# Side-chain replacements in a minibinder against a Collinsella nucleotidyltransferase domain protein

Target, a polymerase beta nucleotidyltransferase domain-containing protein from Collinsella (possibly one domain of it): MKYLVEDCENPSIPVNTLADAASRARAVFSDYPCVVKAVLFGSFSRGEQTDASDVDFFLGLDSTCASSDYLSLLDSLASALGRDVDVTVKLKGATDRFVYNLKTEGRLIYDRARNRDIPSNAA

Starting minibinder, 85 residues: DEEERYEEIMEIIFGIIKELMAGKPGVPYDTLERLLERLKNIRDVLEILAELIYFLEMNYDDPDSEDYQYYISKLWKIYRKLKRR

Folding the sequences together gives this model.
């Protein structure tokens, strides 16, 4: 689903780099226990983003995710990034082009399991 | 006027559900029945819209289909207007 930053009440200053987008997105995901994994892809992952670019995510959500959590998550994410976000939650029925882009340029930016288990020697 | 808008919004929601029950597009029928059972216990239109949007996001076979885009865009437009109040 595409969520527009114009629908946010007080959006942050727009992110312009992958590193900043990933950092702000991880902070949002840490507030939503139903988010298991998040993959960032699209123009931000390729370094081709412009001032008009949205931020593309694939989210793995568990069964604790309520409909209000999902919509609140989209709002928080767009607000934190200061940009439109395009969130996909399933691959069934996705185009071959979408799946290819996800596999080739997708960056795993959040993993709930790794966030709970603070790595002592992560490299 | 709020009662009139409520009825108009509910007509749109029921129209979309009717099309889904007719098999447009492929949504598992038993999954749709679970949605309908859930919705009968909800009075808040904003919550009904959220449930239907989320249902479509989780159960639609082709997120790029014109029917999916039409349903989501229509429901989201209503949700956004009501949320701003």
């Amino acid at each position: 689903m595409k969520y527009l930053v114009e629908d946010c009440e007080n959006p942050s200053i727009p992110v312009n780099t992958l590193a900043d987008a990933a950092s702000r997105a991880r902070a949002v995901f840490s507030d939503y226990p139903c988010v298991v994994k998040a993959v960032l892809f699209g123009s931000f992952s390729r370094g081709e983003q412009t001032d008009a670019s949205d931020v593309d995510f694939f989210l793995g959500l568990d069964s604790t995710c309520a409909s209000s959590d999902y919509l609140s998550l989209l709002d928080s994410l767009a607000s934190a990034l200061g940009r439109d976000v395009d969130v996909t939650v399933k691959l069934k029925g996705a185009t071959d082009r979408f799946v290819y882009n996800l596999k080739t340029e997708g960056r795993l930016i959040y993993d709930r399991a790794r966030n709970r288990d603070i790595p002592s020697n992560a490299a | 006027d709020e009662e009139e808008r409520y009825e108009e919004i509910m007509e749109i929601i029921f129209g979309i559900i009717k099309e889904l029950m007719a098999g447009k597009p492929g949504v598992p029928y038993d999954t749709l029945e679970r949605l309908l059972e859930r919705l009968k216990n909800i009075r808040d239109v904003l919550e009904i819209l959220a449930e239907l949007i989320y249902f479509l996001e989780m159960n639609y076979d082709d997120p790029d289909s014109e029917d999916y885009q039409y349903y989501i865009s229509k429901l989201w437009k209503i949700y956004r207007k009501l949320k701003r109040r």

The site combines hydrophobic and charged surfaces. Binder helix 3 lies against target C65, S67, Y70 and V89, the following loop meets target K90, K92 and G93, and helix 4 reaches target M1, Y3, L71 and the acidic E6 and D7. All structures and outcomes here are computed, not measured, and real binding may differ. Each candidate is made from the running best, initially the starting design.

## 1. M58W/Y60E/W76H/R84N

Binder M58 rests on target V89, Y60 hydrogen-bonds through its backbone to K90, W76 covers M1 and Y3, and R84 engages E6 and D7. Replacing all four is predicted to diminish binding greatly. No reliable complex emerges, so the damage cannot be localized.

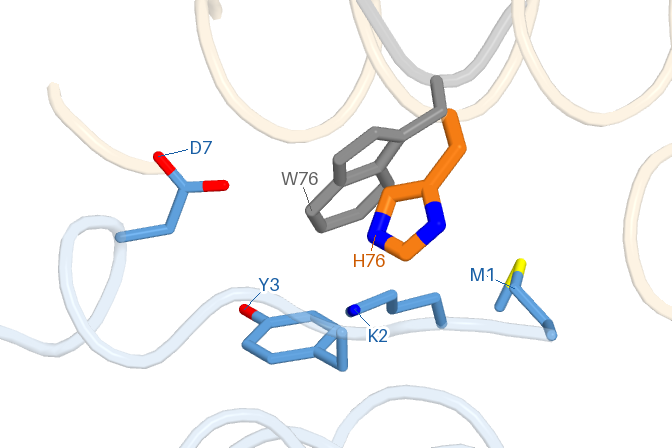
W76H near target M1, Y3 and D7, with the old side chain gray, the new one orange and target residues blue. Each close-up shows one of several predicted models, with close polar atoms joined by dashes; the text counts only contacts that most of the models share.

## 2. D62G

Binder D62, in the loop, only grazes target G93. The candidate is predicted to bind more tightly and becomes the running best. G62 forms a backbone-to-backbone hydrogen bond with target K92, while binder P63 gains contact with target T88 and binder D64 bonds to target T95. Glycine's conformational freedom probably lets the loop settle against the target.

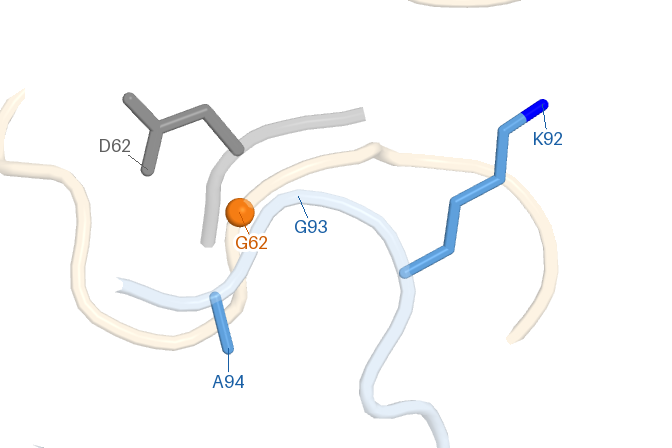
D62G beside target K92, G93 and A94.

## 3. E57I/D61W/G62Q/R80Y

Binder E57 hydrogen-bonds to target M1 and Y70, D61 pairs with K90 and K92, G62 bonds to K92, and R80 pairs with E6 and D7. The candidate underperforms severely in silico. Its placement is uncertain, and lost salt bridges or the lost glycine could be responsible.

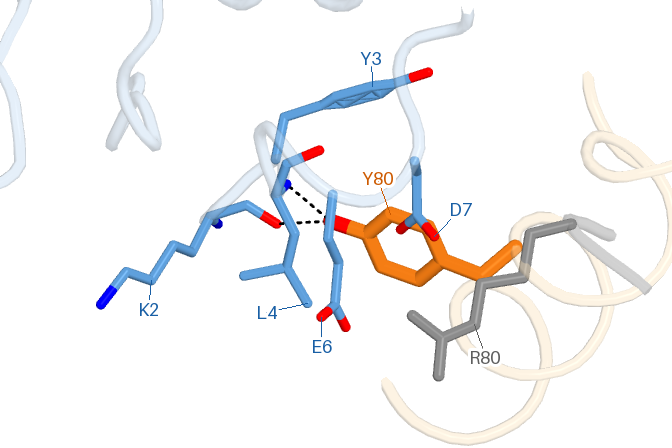
R80Y near target Y3, E6 and D7.

## 4. E51Y/G62N/D64W/I72Y

Binder E51, G62 and D64 hydrogen-bond to target S67, K92 and T95, respectively, and I72 brushes target M1. Much weaker binding is predicted, with no dependable arrangement of the chains. Larger side chains may disrupt the loop, although no replacement is isolated.

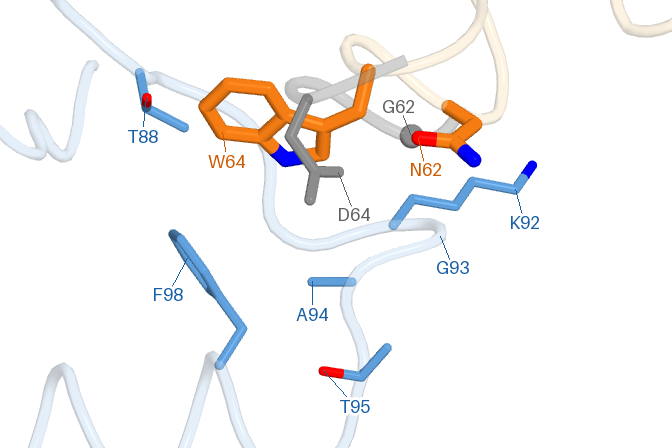
D64W and G62N beside target T88, K92, T95 and F98.

## 5. G23F/E57A/G62D/I72K

Binder G23 has no steady partner, E57 bonds to target M1 and Y70, G62 bonds to K92, and I72 skims M1. This combination is predicted to bind more weakly. The binder shifts: A57 touches target Y70 and K72 pairs with target D86, but binder positions 61 and 62 lose their bonds to target K92. Undoing the earlier glycine replacement plausibly contributes.

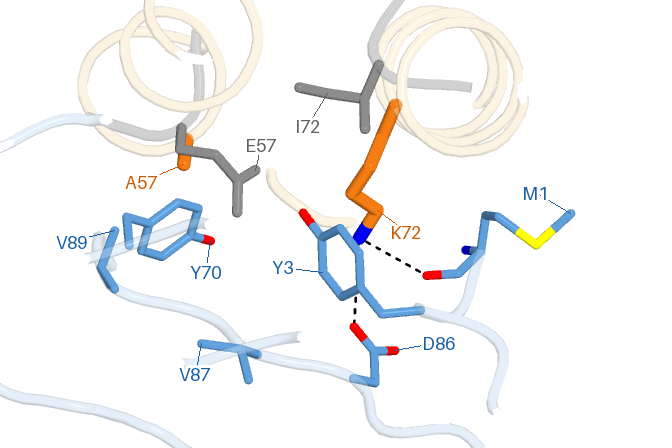
E57A and I72K among target M1, Y70 and D86.

## 6. I42G/A50E/I72K

Binder I42 makes no lasting contact, A50 lightly meets target S67 and L71, and I72 grazes target M1. The candidate underperforms in silico. E50 rests against target S68 and L71 and K72 finds no steady partner, while binder E51 loses its bond to target S67 and D61 its salt bridge to target K92. These losses may outweigh the added contact.

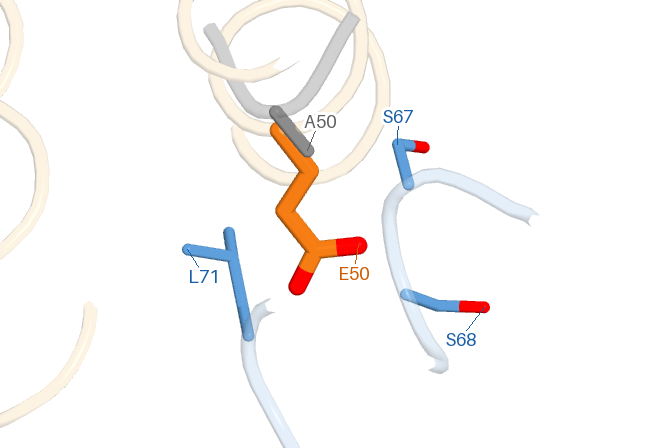
A50E beside target S67, S68 and L71.

## 7. Y54F/D61S/W76F

Binder Y54 bonds to the target C65 backbone and lies against S67 and Y70, D61 pairs with target K90 and K92, and W76 covers target M1 and Y3. Predicted binding is essentially unchanged, and the running best stands. Both phenylalanines preserve the packing, suggesting that the rings matter more than their polar groups. S61 bonds to the target V89 backbone, while binder G62 loses its bond to target K92.

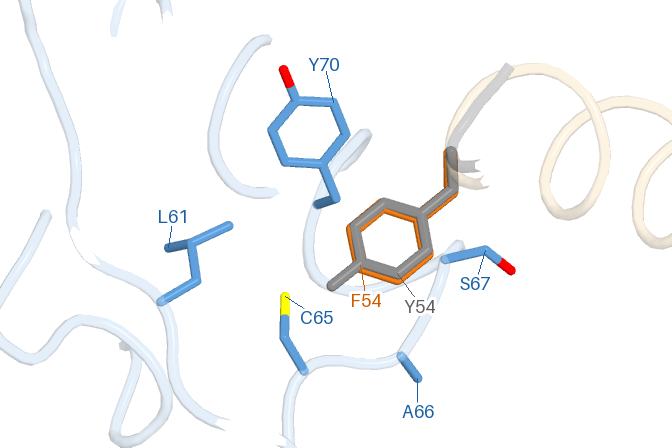
Y54F against target C65, A66, S67 and Y70.

## 8. A50E

Binder A50 makes only glancing contact with target S67 and L71. On its own, this replacement is predicted to diminish binding sharply. No trustworthy complex is obtained, so contacts offer no explanation, though glutamate may fit poorly on a helix already bearing E51 and E57.

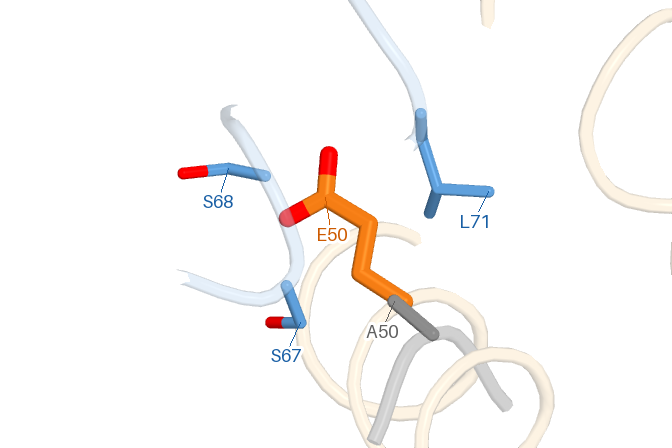
A50E with target S67, S68 and L71.

## 9. A50E/E57A/M58L

Binder A50 skims target S67 and L71, E57 bonds to M1 and Y70, and M58 rests on V89. The candidate is predicted to bind far more tightly and becomes the running best.

The binder shifts, with I53 and W76 leaving target M1 for L71, and W76 also reaching target L74. E50 lies against target S67, S68 and L71, A57 meets target Y70, and L58 retains only faint contact. Trimming positions 57 and 58 may make room for E50 and better hydrophobic burial. Since A50E and E57A each appeared in weaker candidates, the benefit seems to depend on the combination.

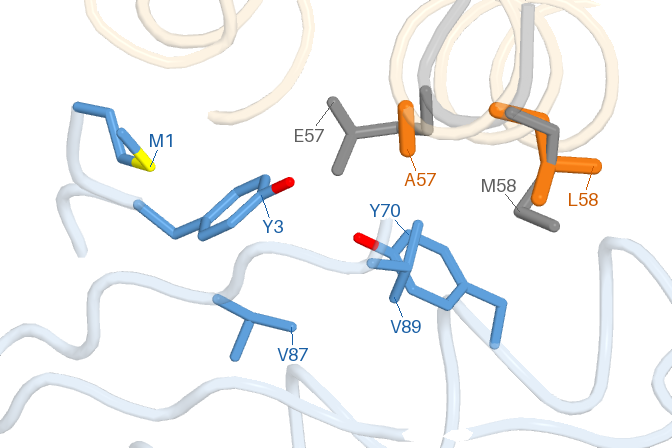
E57A and M58L near target M1, Y70 and V89.

## 10. I72K

Binder I72 now lacks a steady target contact. The candidate performs about equally in silico and is not retained. K72 forms a salt bridge with target D86 and bonds to the V87 backbone, but the cost of shedding water may offset these gains.

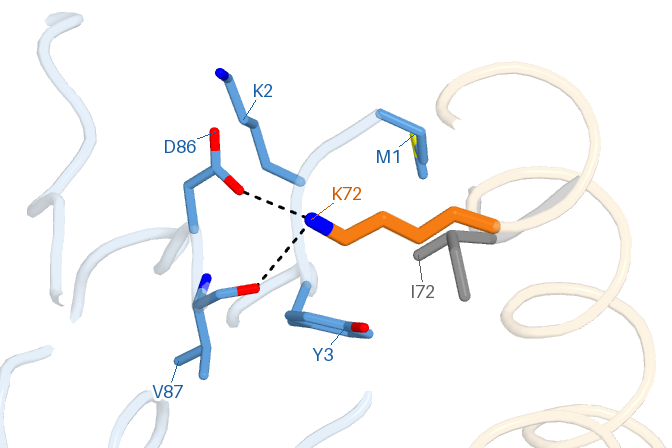
I72K near target D86 and V87.

## 11. Y54I/G62A/P63W/D64L

Binder Y54 lies along target C65 to S67 and Y70, G62 bonds to K92, P63 rests on T88 and A94, and D64 engages A94, T95 and F98. Together, the replacements are predicted to diminish binding greatly. The binder cannot be placed reliably, perhaps because it gives up both an aromatic ring and the loop's fit.

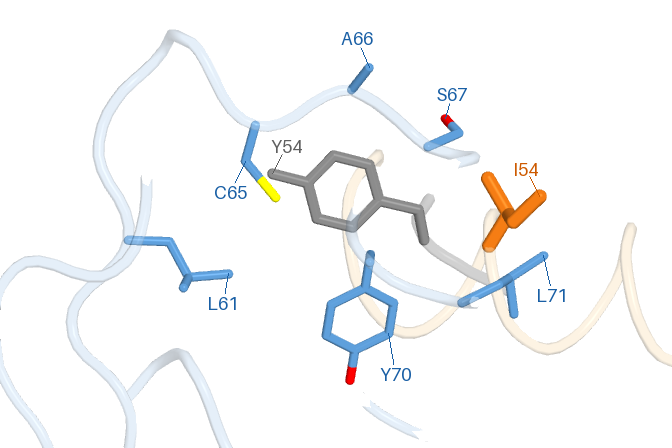
Y54I beside target C65, S67, Y70 and L71.

## 12. Y60D

Binder Y60 only brushes target K90. The candidate underperforms by a wide margin in silico. D60 makes equally slight contact, but the binder slides back toward target M1, and D61 loses its salt bridges to target K90 and K92. Tyrosine may support the loop's shape, or another acid may disturb it, consistent with Y60E in candidate 1.

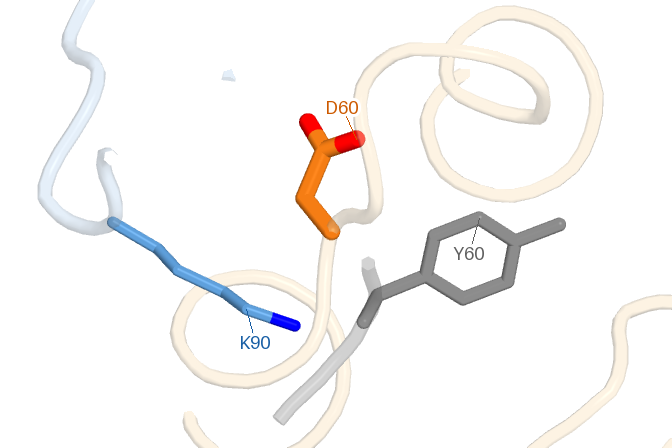
Y60D beside target K90.

## 13. D61S/I72K/K74V/R84H

Binder D61 pairs with target K90 and K92, binder I72 and K74 have no steady partners, and R84 grazes target D7. This set is predicted to boost binding and becomes the running best.

H84 lies against target C8 and hydrogen-bonds to D75, while K72 engages target D86 and V87. S61 gives up the salt bridges, and V74 has no lasting contact. Because I72K alone was neutral, the histidine is a plausible contributor, but its effect is not isolated.

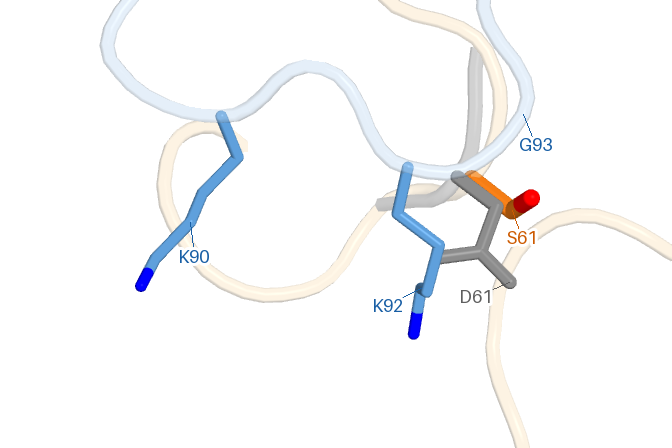
D61S near target K90, K92 and G93.

## 14. E8I/I12L/P63L/Q69Y

Binder E8 has no steady partner, I12 touches target Y3, P63 nestles against T88, L91 and A94, and Q69 skims D86. The candidate is predicted to bind much more weakly. Neither leucine keeps a stable contact, I8 and Y69 scarcely reach the target, and binder D64 releases target T95. Losing proline may unsettle the loop.

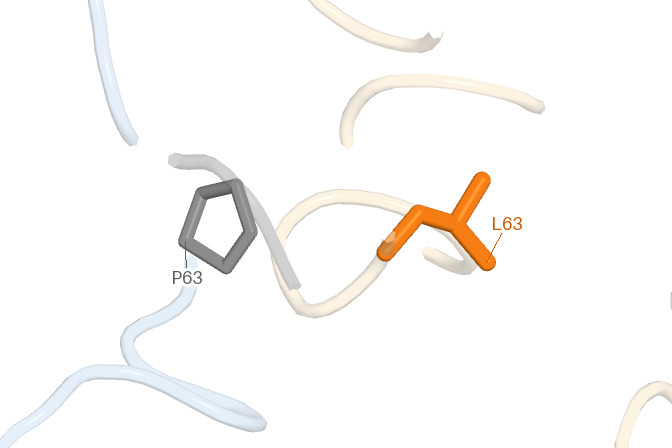
P63L, with the old binder laid onto the new pose and no target residue close enough to draw.

## 15. L58I

Binder L58 lightly touches target V89 and K90. Predicted binding stays about level, so leucine remains. I58 makes the same marginal contacts, which probably explains the tolerance, and a new hydrogen bond from binder W76 to target D84 brings no evident benefit.

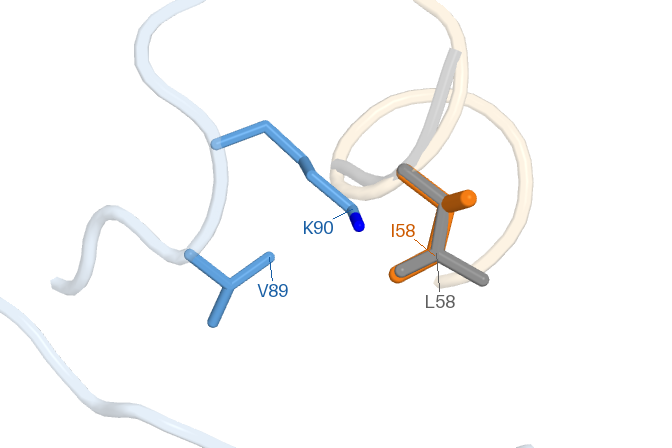
L58I beside target V89 and K90.

## 16. E51N

Binder E51 hydrogen-bonds to target S67. The candidate roughly matches the running best in silico and is not carried forward. N51 only grazes that serine, while binder W76 bonds to target D84. The original bond appears dispensable or compensated.

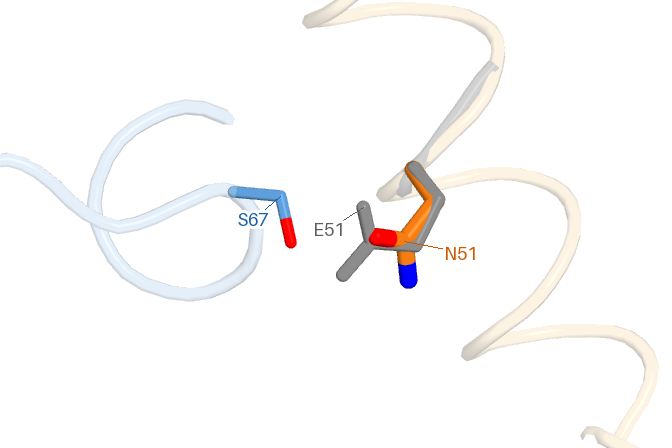
E51N beside target S67.

## 17. P63L

Binder P63 sits against target T88, L91 and A94. Leucine here is predicted to diminish binding. L63 contacts target G93 instead, binder G62 loses its bond to target K92, and binder D64 loses the target T95 backbone bond and F98 contact. Proline's constrained ring probably positions both neighbours.

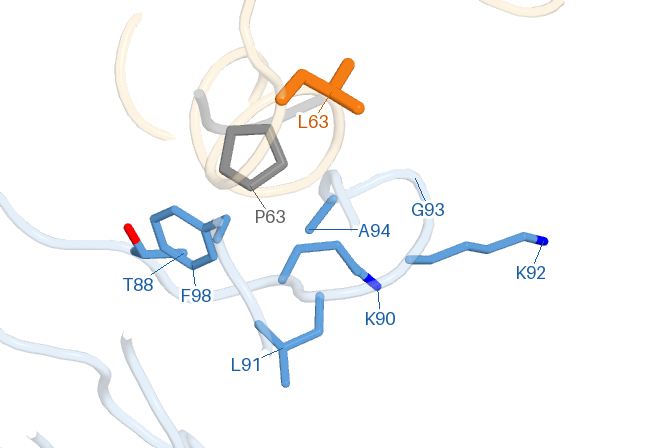
P63L among target T88, L91, G93 and A94.

## 18. A22E/Y54F/Y70E/I78L

Binder A22 and I78 lack steady contacts, Y54 engages target C65 to S67 and Y70, and the binder's own Y70 brushes target Y3. No appreciable change in binding is predicted, and the running best stands. F54 keeps the packing without the hydroxyl bond, again suggesting that the ring matters most. The other new residues make no lasting contact, and binder W76 bonds to target D84.

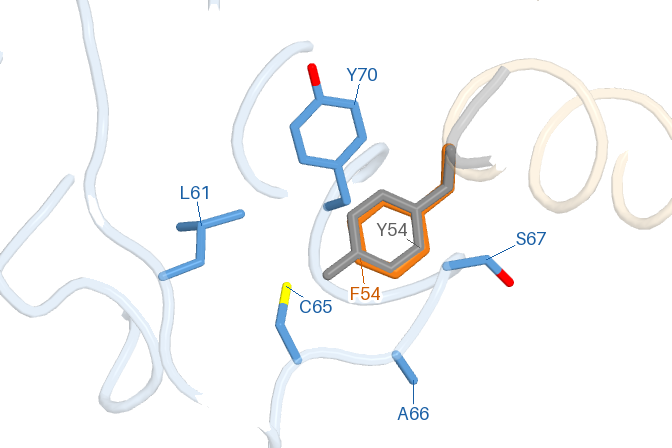
Y54F with target C65, A66, S67 and Y70.

## The resulting design and the target's preferences

Candidate 13 is the overall best. It carries A50E/E57A/M58L/D61S/D62G/I72K/K74V/R84H, has a confidently modelled interface, and is predicted to bind far more tightly than the start.

Final sequence: DEEERYEEIMEIIFGIIKELMAGKPGVPYDTLERLLERLKNIRDVLEILEELIYFLALNYSGPDSEDYQYYKSVLWKIYRKLKHR

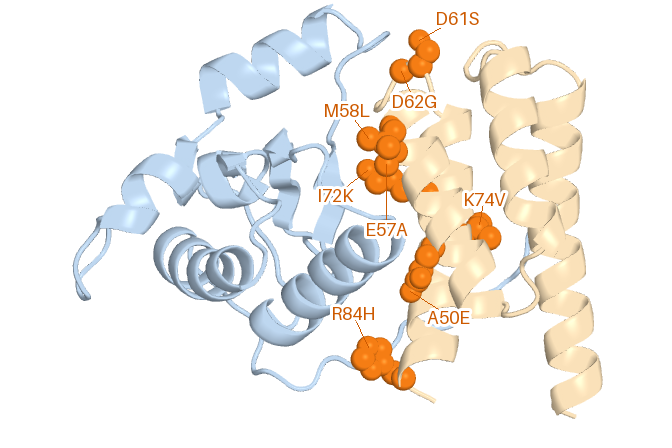
The final complex, with the target pale blue, the binder pale orange and side chains that differ from the start as orange spheres.

The predictions favor hydrophobic coverage of target Y70, L71 and L74 by binder I53, Y54, A57, W76 and Y79. Position 54 appears to suit an aromatic ring, with or without a hydroxyl. Glutamate at 50 is favored only alongside A57 and L58, while position 51 tolerates asparagine and 58 isoleucine.

In the binder loop, the favored residues are glycine at 62 for the backbone bond to target K92, proline at 63 for shape, and aspartate at 64 for bonding to target T95. Along helix 4, the best design offers basic or polar side chains to the target's acids: K72 to D86, K77 to D7, and R80 and H84 to D75. An added salt bridge alone, however, need not improve predicted binding.

The predictions argue against leucine at 63, an acid at 60, replacing glycine at 62, and introducing glutamate at 50 by itself.